User: The target is a DUF433 domain-containing protein from Planctomycetota.

Target sequence: MTAAIIDRGRGPEIAGTRITVFDVLDYVQAGWDDKGIAVVLSLGTDQVRAAREYIENHPAEIQAGFQRIKERIGRGNPPEVQAKLAAARAKLRARLERARQNGGQGNGNAEHPG

Starting antibody Fv, numbered sequentially along each chain: VH: EVQLVESGAEVKKPGSSVKVSCKASGGTLSNYNISWVRQAPGQGLEWMGGIIRFYGTTNYAQKFQGRVTITADRSTSTVYMELSGLRSEDTAVYYCARQRVLKNGKLDDLWGRGTLVTVSS VL: QSVLTQPPSASGTPGQRVTISCSGSSSNIEFFYVYWYQQLPGTAPKLLIYRNDERPSGVPDRFSGSKSGTSASLAISGLRSEDEADYYCATGDLSLPGVVFGGGTKLTVL

Expert: All structures and shifts in binding described here are computed, not measured.

User: What does VH Phe54Trp + VL Gly98Phe do?

Expert: Predicted binding is essentially unchanged. In CDR-H2, Phe54 lies against target Leu25, Gln29, Ile62, Gln63 and Phe66. The bulkier tryptophan keeps only Phe66 and reaches Lys70, while VH Tyr55 picks up target Gly76. VL position 98 makes no lasting contact either way. The starting design remains the running best.

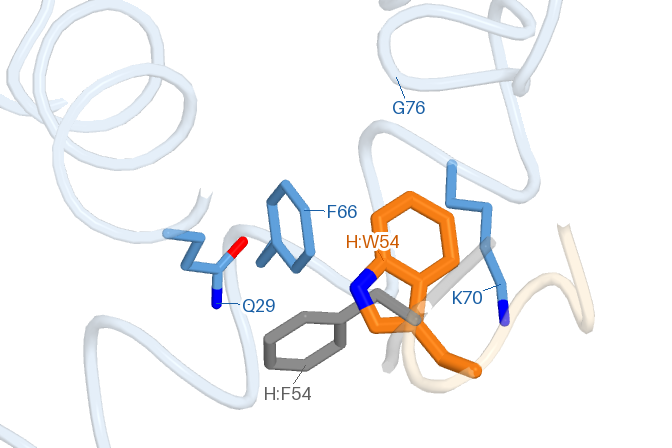
VH Phe54Trp near target Gln29, Phe66, Lys70 and Gly76, with the old side chain gray, the new one orange and the target blue. These views use one predicted model apiece and draw its polar contacts as dashes; the text goes by what most predictions agree on, which may be fewer bonds.

User: How about VL Tyr33Glu + VL Leu94Gly?

Expert: Predicted binding holds level, so neither change is kept. In CDR-L1, glutamate preserves Tyr33's backbone hydrogen bond to target Gly31 and replaces its hydrogen bond to Arg52 with a salt bridge. In CDR-L3, glycine gives up Leu94's packing against target Trp32, Arg89, Leu92 and Arg93, but forms a backbone hydrogen bond to Trp32.

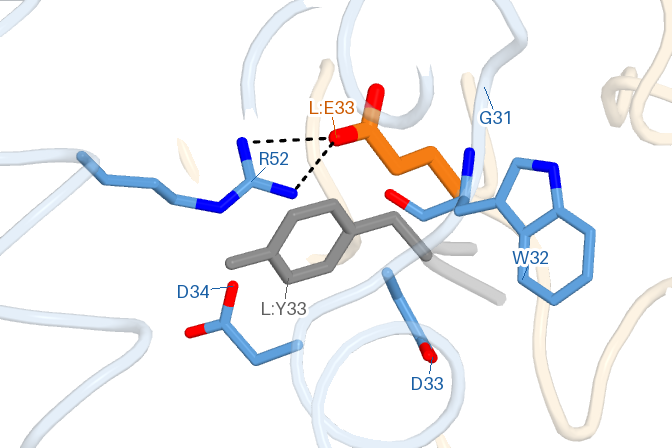
VL Tyr33Glu among target Gly31, Trp32, Asp33, Asp34 and Arg52.

User: And VL Arg51Leu + VL Ser95Gly?

Expert: This is expected to be a much weaker binder, and it is dropped. Arg51, in CDR-L2, forms a salt bridge with target Glu56 despite lying near the like-charged Arg52, whereas Ser95 only grazes target Arg93. Leucine may suit that charged patch poorly, but the variant has no reliable modelled placement, and either change could be responsible.

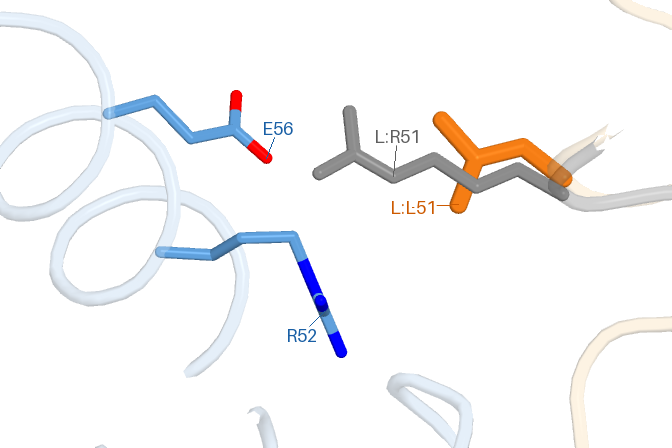
VL Arg51Leu overlaid on the earlier pose, beside target Arg52 and Glu56.

User: What happens with VL Arg51Lys + VL Leu96Tyr?

Expert: There is no real change in predicted binding, and the starting design stays. Lysine keeps the positive charge but loses the bridge to target Glu56, so that bridge appears dispensable here. Position 96 goes from brushing target Arg89 to making a backbone hydrogen bond with it, which may compensate.

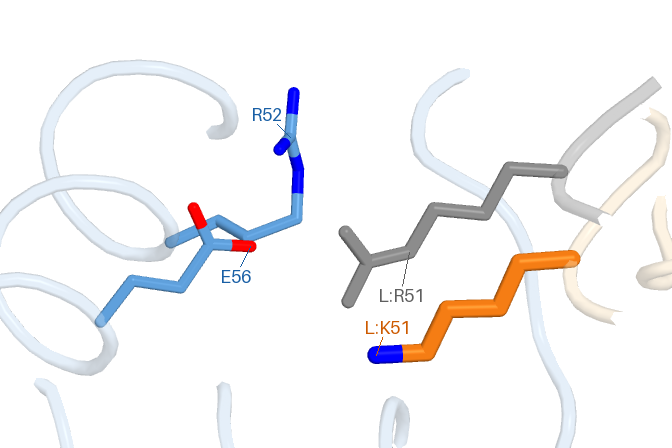
VL Arg51Lys with target Arg52 and Glu56.

User: What about VH Phe54Leu + VL Phe32Met?

Expert: Predicted binding stays about the same, so neither is adopted. Leu54 retains the phenylalanine's contacts except target Ile62, and adds a backbone hydrogen bond to Gln67. Met32 rests on target Gly31 and Trp32 just as Phe32 does. Both sites seem to accept a hydrophobic side chain without a ring.

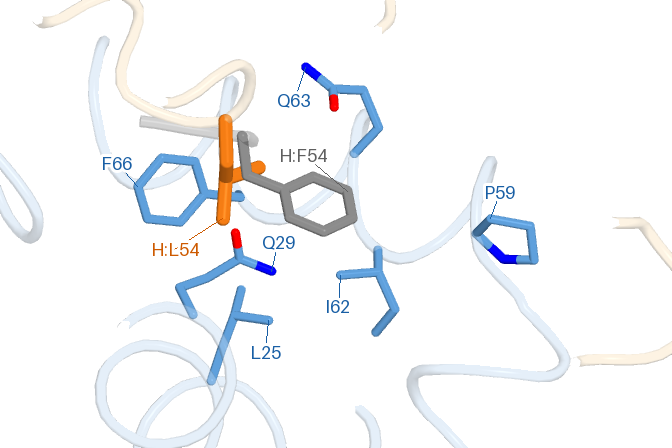
VH Phe54Leu amid target Leu25, Gln29, Pro59, Ile62, Gln63 and Phe66.

User: What comes of VH Asn104Gly + VL Gly92Arg?

Expert: Predicted binding is improved, and this becomes the running best. Neither original residue holds a steady contact. Now Arg92, in CDR-L3, packs against target Ala30 and hydrogen-bonds to its backbone, while Gly104, in CDR-H3, lightly touches target Glu56 and Asn57. VH Arg53 also gains a hydrogen bond to target Gln63. Arginine's long reach plausibly suits the exposed backbone at this helix end, though the two changes share the credit.

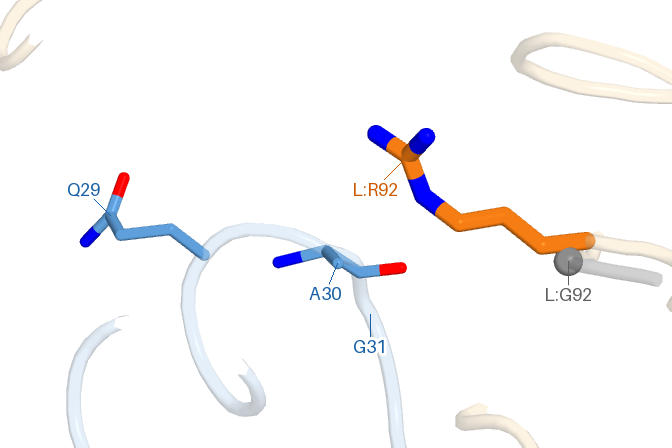
VL Gly92Arg beside target Gln29, Ala30 and Gly31.

User: And adding VL Leu94Arg to that?

Expert: The result is expected to be a stronger binder and takes over as the running best. Leu94 packs against target Trp32, Arg89, Leu92 and Arg93, yet arginine keeps no steady contact, and the antibody repositions. VH Phe54 trades target Gln29 and Phe66 for Ile55 and Pro59. VH Arg53 exchanges its bond to target Gln63 for a backbone hydrogen bond to Gln29. The benefit may therefore come indirectly, from the new seating.

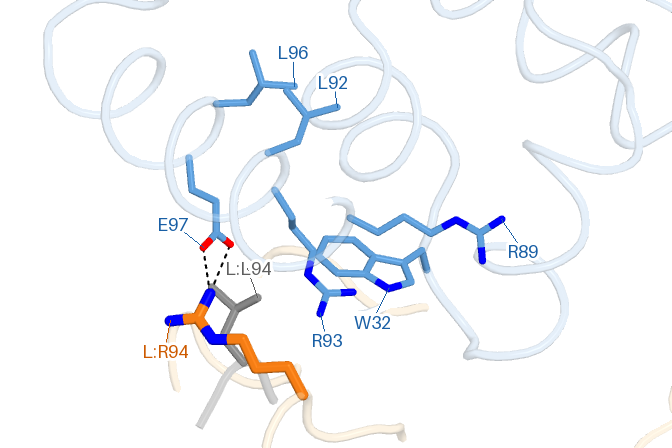
VL Leu94Arg with target Trp32, Arg89, Leu92, Arg93, Leu96 and Glu97.

User: How does VL Tyr33Asp + VL Asn52Asp fare?

Expert: Predicted binding is sharply reduced, and the pair is discarded. In the running best, Tyr33 lies against target Asp33 and Arg52 and hydrogen-bonds to Gly31 and Asp34, while Asn52 skims target Asp33. Two new negative charges near those aspartates could be repelled, but the modelled complex is too uncertain to show this.

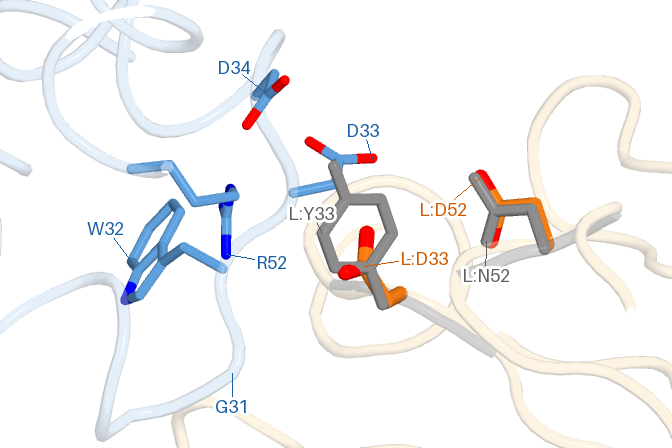
VL Tyr33Asp and VL Asn52Asp overlaid on the earlier pose, near target Gly31, Trp32, Asp33, Asp34 and Arg52.

User: What does VH Ser30Asn do?

Expert: It is expected to be a far weaker binder and is not kept. Neither residue at this CDR-H1 position makes a persistent target contact. The pose moves and VL Arg94 meets target Leu96, but the contacts do not explain the loss.

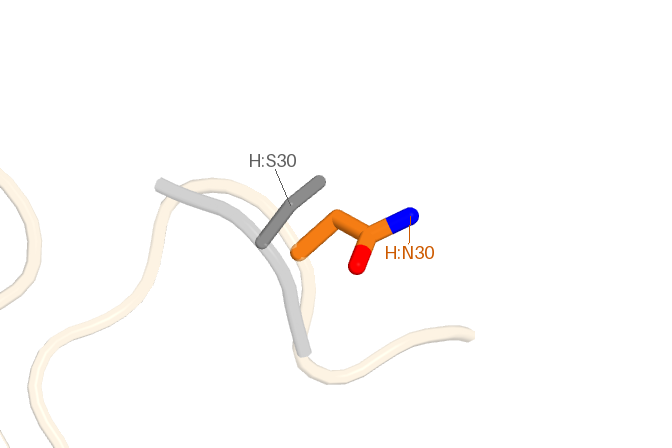
VH Ser30Asn, with no target residue close enough to draw.

User: And VH Ser30Asn + VH Leu107Gln?

Expert: Predicted binding again falls steeply, leaving the running best in place. Neither position engages the target, before or after. As the antibody shifts, VH Phe54 leaves target Ile55 and Pro59 for Phe66, VH Val101 replaces VH Arg53 in bonding to target Gln29, and VH Leu102 reaches target Pro59. Asn30 causes a large drop alone, so Gln107 need not be at fault.

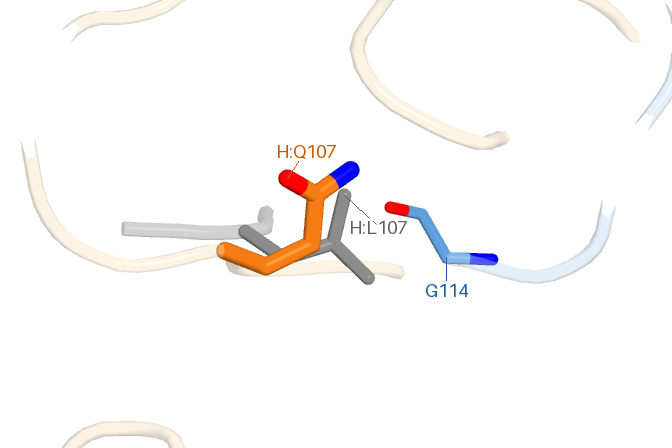
VH Leu107Gln with target Gly114.

User: What about VH Tyr55Trp?

Expert: This step reduces predicted binding and is set aside. Tyr55, in CDR-H2, packs against target Leu25, Gln29 and Phe66 and hydrogen-bonds to both the side chain and backbone of Asp26. In a shifted pose, tryptophan keeps only Gln29 and Phe66. Tyrosine's smaller ring and hydroxyl probably fit this partly polar spot better.

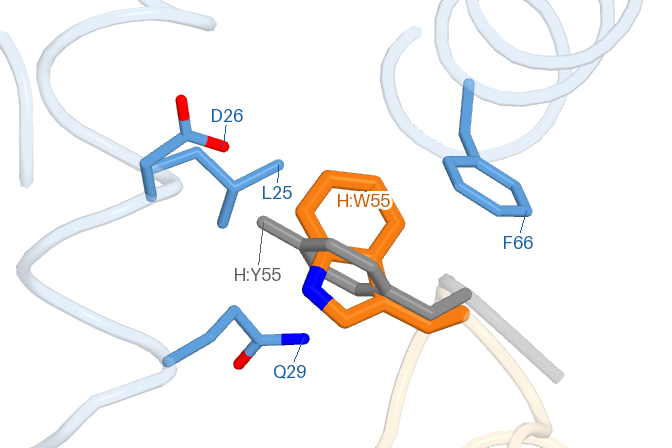
VH Tyr55Trp against target Leu25, Asp26, Gln29 and Phe66.

User: What is the effect of VL Ser95Glu?

Expert: Predicted binding is much the same, and the change is not carried forward. The pose moves, but neither serine nor glutamate settles against the target, so the added charge apparently finds no partner.

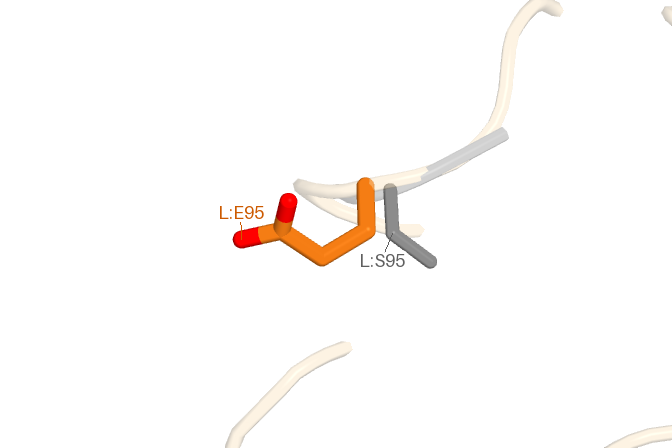
VL Ser95Glu, with no target residue near enough to show.

User: How about VH Ser30Asn + VL Pro97Asp?

Expert: A much weaker binder is expected, so the running best stands. Both positions lack stable target contacts with either residue. The antibody shifts, VL Arg92 loses the hydrogen bond it makes to the backbone of target Gln29 in the running best, and VH Ile52 comes to rest on that glutamine. Asn30 could account for the drop by itself.

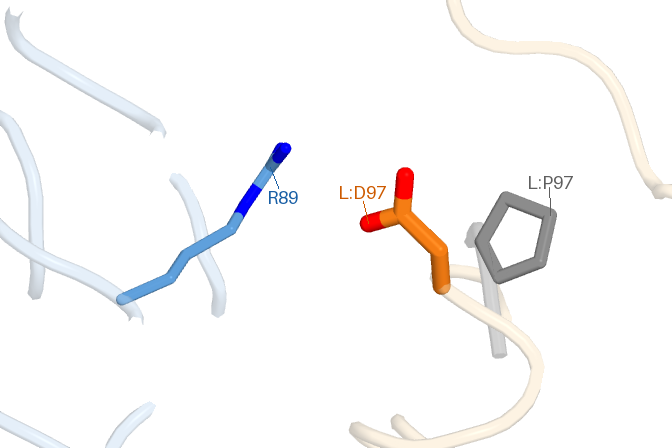
VL Pro97Asp with target Arg89.

User: And VL Tyr33Asp + VL Pro97Asp?

Expert: Predicted binding is reduced, and neither change is kept. VL Asp33 preserves the backbone bond to target Gly31 and forms a salt bridge with Arg52, but loses tyrosine's bond to Asp34 and sits near the negative charge of target Asp33. VL Asp97 finds no steady partner. The pose shifts, and VL Arg92 again loses target Gln29. Repulsion may contribute, though the earlier glutamate at VL 33 is tolerated and neither aspartate is tested alone.

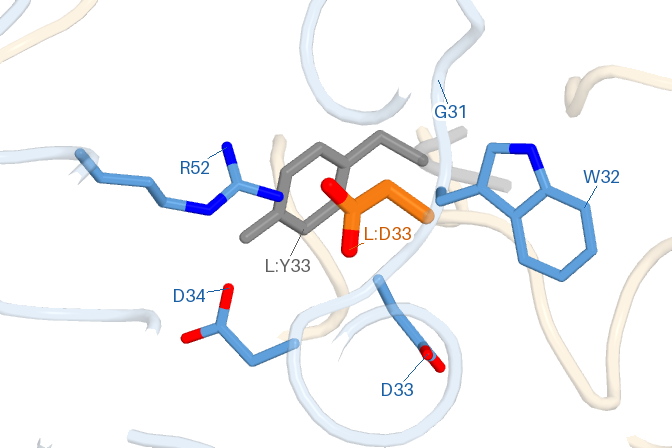
VL Tyr33Asp among target Gly31, Trp32, Asp33, Asp34 and Arg52.

User: Which design is best overall, and what does this target want?

Expert: The best carries VH Asn104Gly + VL Gly92Arg + VL Leu94Arg. It is expected to be a stronger binder than the starting design, and its interface is modelled with confidence.

Its sequence is: VH: EVQLVESGAEVKKPGSSVKVSCKASGGTLSNYNISWVRQAPGQGLEWMGGIIRFYGTTNYAQKFQGRVTITADRSTSTVYMELSGLRSEDTAVYYCARQRVLKGGKLDDLWGRGTLVTVSS VL: QSVLTQPPSASGTPGQRVTISCSGSSSNIEFFYVYWYQQLPGTAPKLLIYRNDERPSGVPDRFSGSKSGTSASLAISGLRSEDEADYYCATRDRSLPGVVFGGGTKLTVL

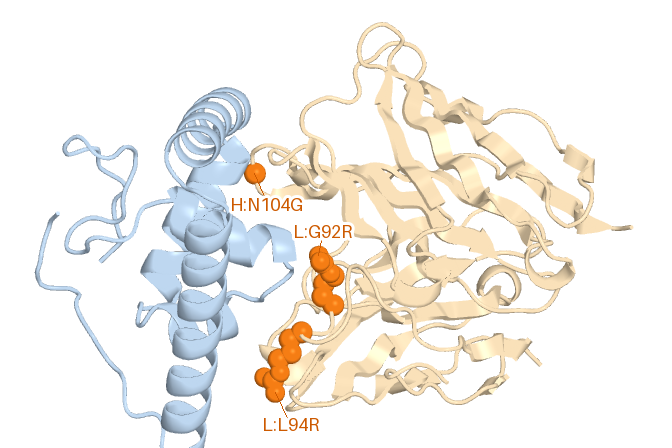
The final complex, with the target pale blue, the binder pale orange and the side chains that differ from the start as orange spheres.

The predictions favor a hydrophobic side chain at VH 54, against target Leu25, Ile55, Pro59 and Ile62, and tyrosine at VH 55 to pack while hydrogen-bonding to target Asp26. Target Gln29 takes hydrogen bonds from VH Asn33, VH Arg53 and VL Arg92, the last favored together with VH Gly104. Arginine is also preferred to leucine at VL 94, apparently indirectly.

Along the target's Gly31 to Asp33 loop, VL Phe31, Phe32 and Tyr33 supply packing and backbone hydrogen bonds, with methionine tolerated at VL 32. Positive side chains at VL 51 and framework VL 67 pair with target Glu56 and Asp33, respectively.

The predictions argue against asparagine at VH 30 and tryptophan at VH 55. Less certainly, since they appear only in paired changes, they disfavor leucine at VL 51 and aspartate at VL 33 or VL 52, beside the target's acidic Asp33 and Asp34.